Scientist: The target is a decarboxylase from Actinomycetes: MTEHDADYTRALNNAEKILGFSLAPYVDPRPTEPDNAYDFTRIATEHAFNDAWTRSEHLDLRTRALISVTITASLGILEPLRGQLRIALHNGVTKEEIVEAFIQMAVYAGVARAFDSYAVAREVFAEHAEADSSEN

The starting nanobody, numbered sequentially along its chain: QVQLQESGGGLVQPGGSLRLSCAASGLELGPNSVSWYRQAPGKERELVATTPGYSSKTQYADSVKGRFTISRDNAKNTVSLQMNSLKPEDTAVYYCNLYFSVMFLRRDYWGQGTQVTVSS

The predicted pose of the binder on its target:
Amino acid sequence: MTEHDADYTRALNNAEKILGFSLAPYVDPRPTEPDNAYDFTRIATEHAFNDAWTRSEHLDLRTRALISVTITASLGILEPLRGQLRIALHNGVTKEEIVEAFIQMAVYAGVARAFDSYAVAREVFAEHAEADSSEN
Amino acid sequence: QVQLQESGGGLVQPGGSLRLSCAASGLELGPNSVSWYRQAPGKERELVATTPGYSSKTQYADSVKGRFTISRDNAKNTVSLQMNSLKPEDTAVYYCNLYFSVMFLRRDYWGQGTQVTVSS
């Protein structure tokens, strides 16, 4: 077990609240990765969960999630998008709001990219309906 | 430490059944996609069945559809593969694979495998 310093531990705790599950099992590099892979993941995790996602004074978490869905969809990075969709639904963004984001982004990023994004979203919507049933 | 442990393999006659189990420790199963792969001697590893995280949407290789059923129990942190109507062609080492992908972080984990032998 790798011990993480206080800043990293705080970021992992914040991540768990935002994600709904712990990232701690996944963040340590494998033995085949270079030594600085630990720092790469730590820096990314601390920025995401200490410095960005947790900022709520001027923009709430729900809106940050919708922005993040829209950015990843517009960039066409579909695997990260899948994760952002899960985060969005976990934090109270509705399926309808996500579809509205795709409608809006198509004005600038193109309809084909928006449909690729929607294909991923349909899978996540199905997952979320089942998870809600299990939790209730 | 994340560990996956397969169990349930063995020798069975054609037409028989086996139930494989994959137990995960060191992580929660729920957010992960879990798959069974198999590798026969001299062949490449092939996908058999997948259960995506928090989803009942399962996928199967054509060669096993209708005979194999994948299921997951997130509370027990296990995934099972029920294998019915087994054929000699199903003989292989079966591996549990767990795939995590959230935001910028991607990880996959493999068990050590369990041997399934179908012979008359």

Colleague: All structures and binding outcomes here are computed, not measured.

Scientist: In the binder's CDR3, D108 holds target R30 through a salt bridge and a backbone hydrogen bond. Is D108->P a good idea or a bad one?

Colleague: A bad idea; predicted binding drops. Proline keeps the hydrogen bond but loses the salt bridge, and binder S101 and R107 lose packing. The ring may constrain the loop awkwardly.

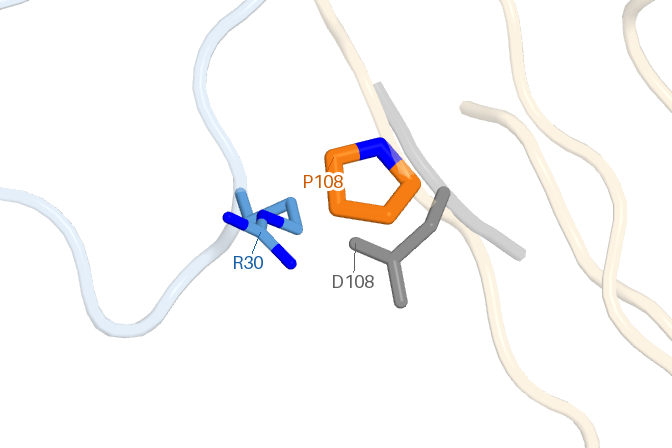
D108->P beside target R30, with the old side chain gray, the new one orange and target residues blue. These views use one predicted model apiece and draw its polar contacts as dashes; the description keeps to bonds found in a majority of the models.

Scientist: Binder S56 hydrogen-bonds to target E130, and binder M103 packs against target F49, W53 and I87. Would S56->H + M103->N bind more weakly or more strongly?

Colleague: More weakly, the prediction says. H56 only grazes E130, while N103 trades the hydrophobic packing for a hydrogen bond to target Q84. A short amide probably suits that greasy patch poorly, though either mutation could be responsible.

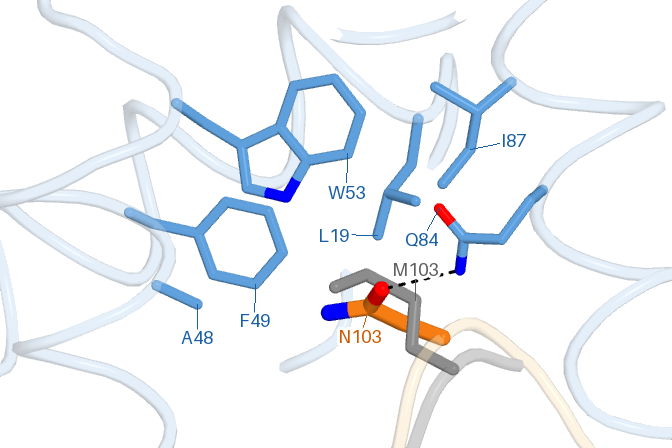
M103->N among target F49, W53, Q84 and I87.

Scientist: Binder S55 brushes target E127 and E130, and D108 pairs with target R30. Tell me plainly whether S55->G + D108->Y helps or harms.

Colleague: Neither, really, as modelled. Y108 keeps the backbone bond to R30, and G55 still brushes E130. Binder K57 gains packing, while M103 and F104 lose some. The salt bridge seems dispensable, at least in this combination.

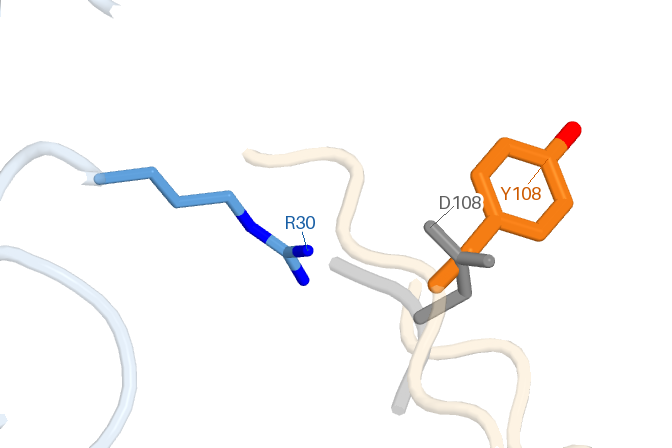
D108->Y beside target R30.

Scientist: Binder L27 rests on target P25 and Y26, and binder S101 hydrogen-bonds to target E79. With L27->D + S101->R, should we expect improvement?

Colleague: No, expect a decline. D27 keeps its packing and adds a hydrogen bond to Y26. R101 forms a salt bridge with E79 but sits near target R82. That repulsion, or the cost of stripping water from new charges, may outweigh the gains.

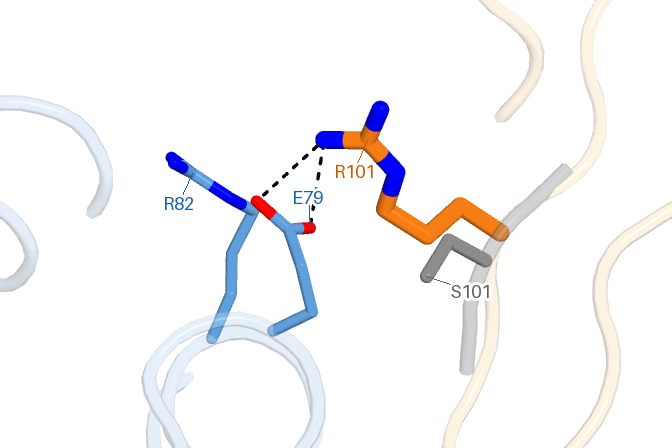
S101->R with target E79 and R82.

Scientist: Binder Y54 lightly touches target E127 and A131, and M103 lies on target F49, W53 and I87. Is the effect of Y54->T + M103->A positive, negative or null?

Colleague: Negative, by prediction. T54 stays marginal, and A103 only skims target P80, G83 and Q84. Both replacements of M103 give up its hydrophobic packing, suggesting that a long nonpolar side chain matters, though neither comes alone.

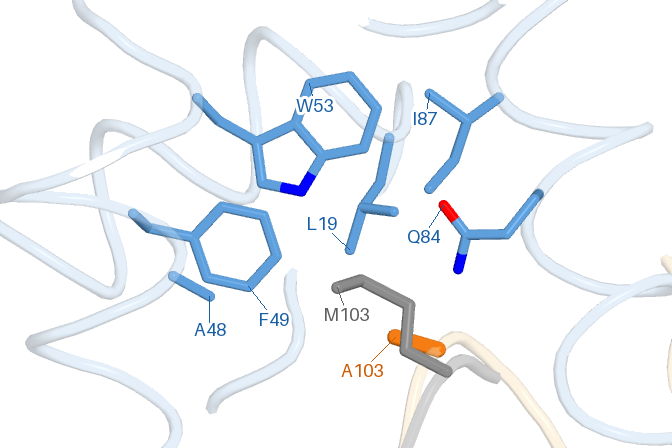
M103->A near target F49, W53, Q84 and I87.

Scientist: Binder K57 grazes target E130. Binder R107 packs on target Y26 and bonds to its backbone, but lies near the like-charged target R30. Does K57->D + R107->E make a weaker binder?

Colleague: Yes, it is predicted to be weaker. E107 gains a salt bridge with R30 but abandons Y26, and D57 lands near the negative target E123. The new charge pair apparently cannot cover those costs.

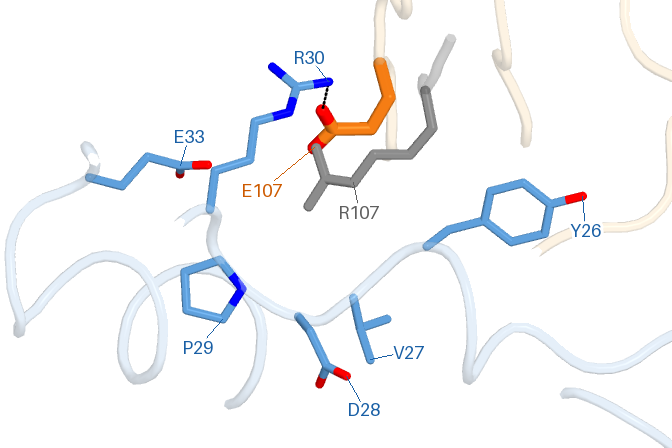
R107->E with target Y26, D28, R30 and E33.

Scientist: Binder L105 packs against target L23. Is L105->P a good idea or a bad one?

Colleague: A very bad one; predicted binding falls sharply. The variant has no reliable pose, so its contacts are unknown. Proline shortens the side chain and restricts the backbone, which may distort CDR3.

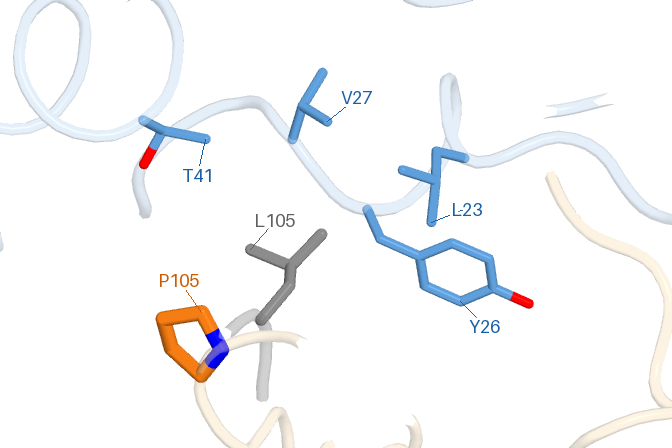
L105->P laid onto the earlier design's pose, near target L23, Y26, V27 and T41.

Scientist: Binder F104 sits against target A44, T45, A48 and F49. Would F104->V bind more weakly or more strongly?

Colleague: Much more weakly, by prediction, and no convincing pose emerges. Valine is still hydrophobic, but probably too short to cover the helical surface that the ring spans.

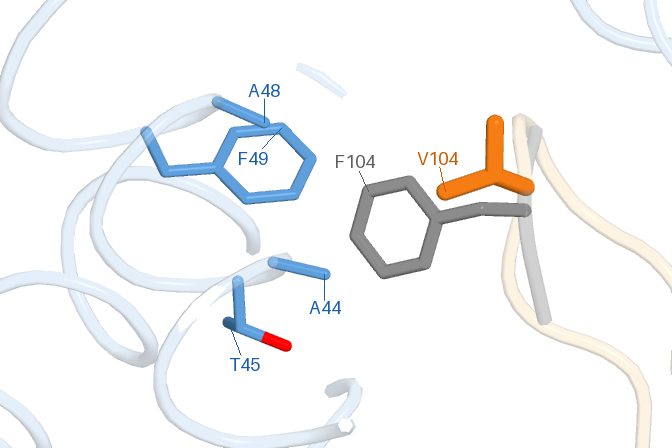
F104->V against target A44, T45, A48 and F49.

Scientist: Binder F100 contacts target F21, L23 and Y26, and S101 hydrogen-bonds to target E79. Does F100->L + S101->D help or harm?

Colleague: It harms predicted binding, and the pose is uncertain. Leucine removes a ring from an aromatic neighborhood, and aspartate would put negative charge beside E79. Either could explain the decline.

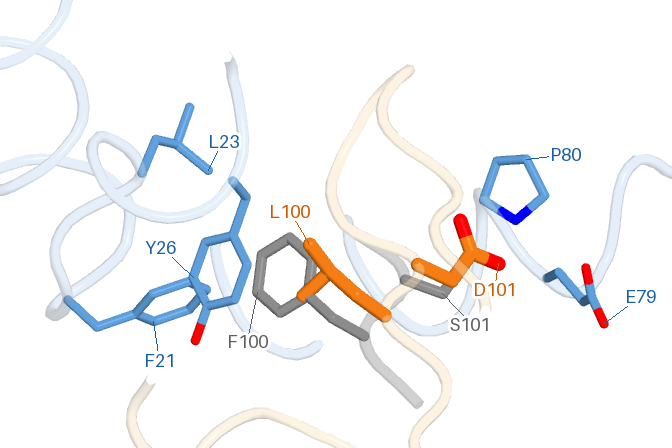
F100->L + S101->D with target F21, L23, Y26, E79 and P80.

Scientist: Binder G53 just reaches target E127, and binder Y109 packs on target Y26. Should we expect G53->P + Y109->E to improve things?

Colleague: No, expect no meaningful change. P53 packs against target R86, and E109 exchanges Y26 for a salt bridge with target R30. Gains and losses may cancel. The starting sequence remains the best design so far.

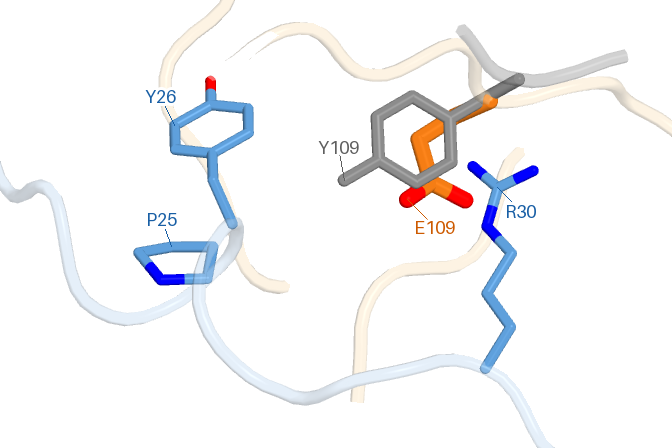
Y109->E with target P25, Y26 and R30.

Scientist: Binder Y54 skims target E127 and A131, while binder R106 packs on target E79. Is Y54->K + R106->H positive, negative or null?

Colleague: Strongly negative in the prediction, with no dependable pose. Histidine is shorter than arginine and mostly neutral, so it may suit E79 poorly. The modest original contacts don't explain so large a drop, though.

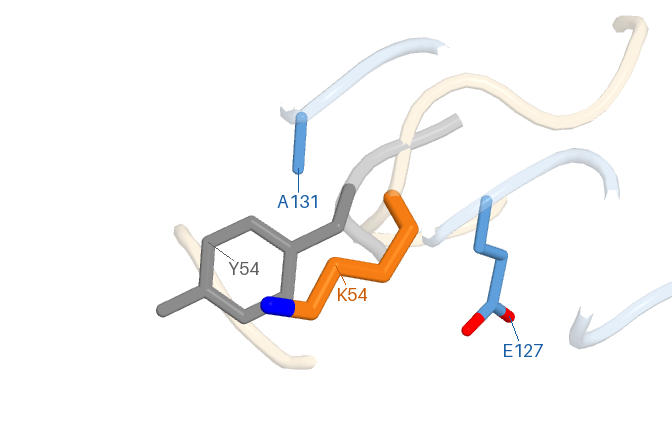
Y54->K near target E127 and A131.

Scientist: Binder G30 has no steady target contact, and L105 touches target L23. Does G30->I + L105->Y weaken binding?

Colleague: No, it strengthens predicted binding, and this becomes the best design so far. Y105 keeps L23, reaches target V27 and F49, and hydrogen-bonds to target T45, which binder F104 stops touching. I30 makes no steady contact. The tyrosine's wider reach is the likelier cause, but an indirect effect of isoleucine is possible.

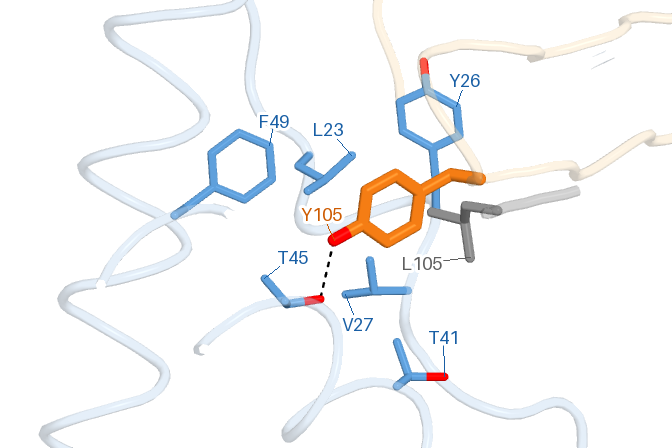
L105->Y with target L23, V27, T45 and F49.

Scientist: Building on that design, binder S33 makes no lasting contact with the target. Is S33->R a good idea or a bad one?

Colleague: Neither, really. Predicted binding holds steady, probably because R33 doesn't engage the target either. Elsewhere, binder R107 gains a salt bridge with target E33, and binder R106 loses its packing on target E79. S33 stays.

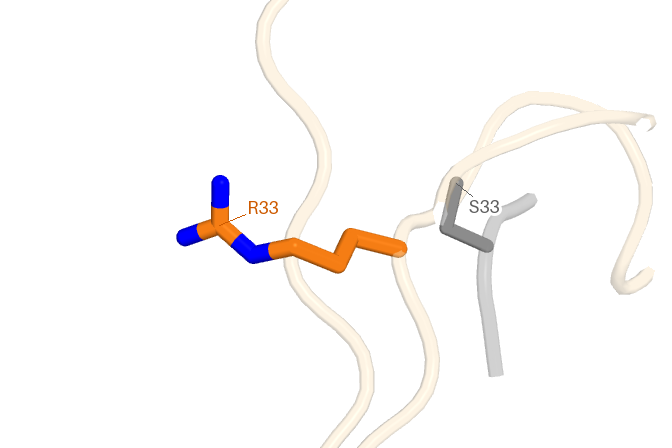
S33->R, with no target residue close enough to draw.

Scientist: In the best design so far, binder G53 has no steady target contact. Would G53->S bind more weakly or more strongly?

Colleague: More strongly, the prediction says, so it is carried forward. S53 hydrogen-bonds to target R86, while binder R107 and Y109 rearrange their contacts with target Y26. The small hydroxyl plausibly gives CDR2 an anchor without crowding it.

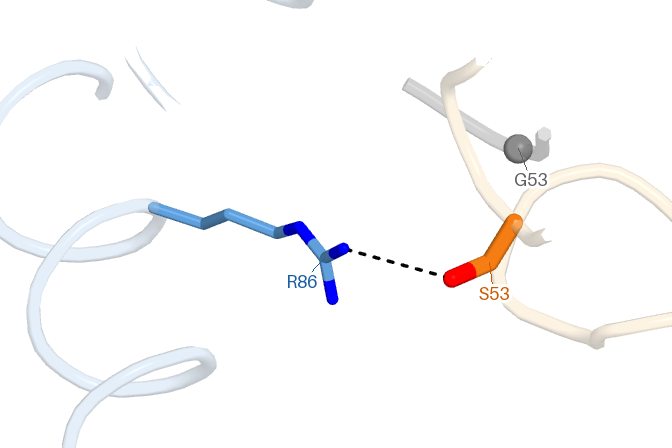
G53->S beside target R86.

Scientist: Binder S56 now only brushes target E130. Y105 packs on target L23, V27 and F49 and hydrogen-bonds to T45. Does S56->D + Y105->F help or harm?

Colleague: It greatly harms predicted binding. F105 keeps L23 and V27 but loses F49 and the bond to T45, and D56 has no steady contact. The hydroxyl may hold the ring in place, but aspartate could also be unwelcome near acidic E130.

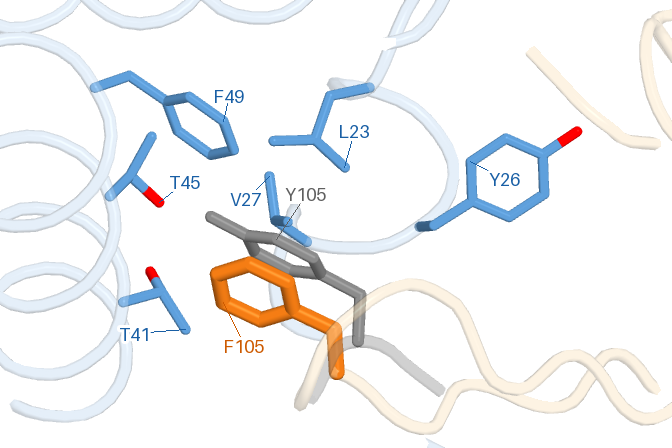
Y105->F with target L23, V27, T45 and F49.

Scientist: Which design comes out best overall?

Colleague: The one carrying G30->I + G53->S + L105->Y. It is predicted to bind far better than the start, with moderate confidence in the interface: QVQLQESGGGLVQPGGSLRLSCAASGLELIPNSVSWYRQAPGKERELVATTPSYSSKTQYADSVKGRFTISRDNAKNTVSLQMNSLKPEDTAVYYCNLYFSVMFYRRDYWGQGTQVTVSS

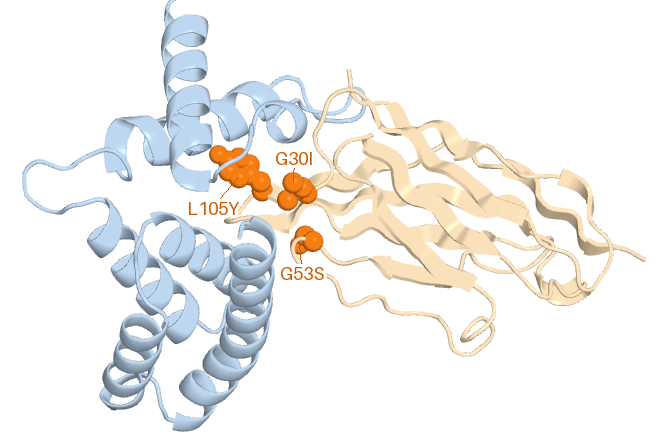
The final complex, with the target pale blue, the binder pale orange and side chains that differ from the start as orange spheres.

Scientist: So what does this target want from a binder?

Colleague: The predictions favor a bulky, largely hydrophobic CDR3. Binder F100 covers target F21, L23 and Y26, M103 reaches target F49 and I87, and F104 lies on target A44 and A48. At binder position 105 they favor tyrosine, whose ring packs on target L23, V27 and F49 while its hydroxyl bonds to T45.

Around that core, they favor well-placed polar groups: binder S53 for target R86, Y99, S101 and R106 for target E79, and R107 against target Y26. Binder positions 33 and 109 look more tolerant.

They disfavor valine at binder position 104 and proline at 105 or 108. With less certainty, since these mutations come in pairs, they also disfavor shrinking F100 or M103, charging position 101, and placing acids near the target's glutamates. A new salt bridge is no guarantee: none of the variants that gain one is predicted to bind better.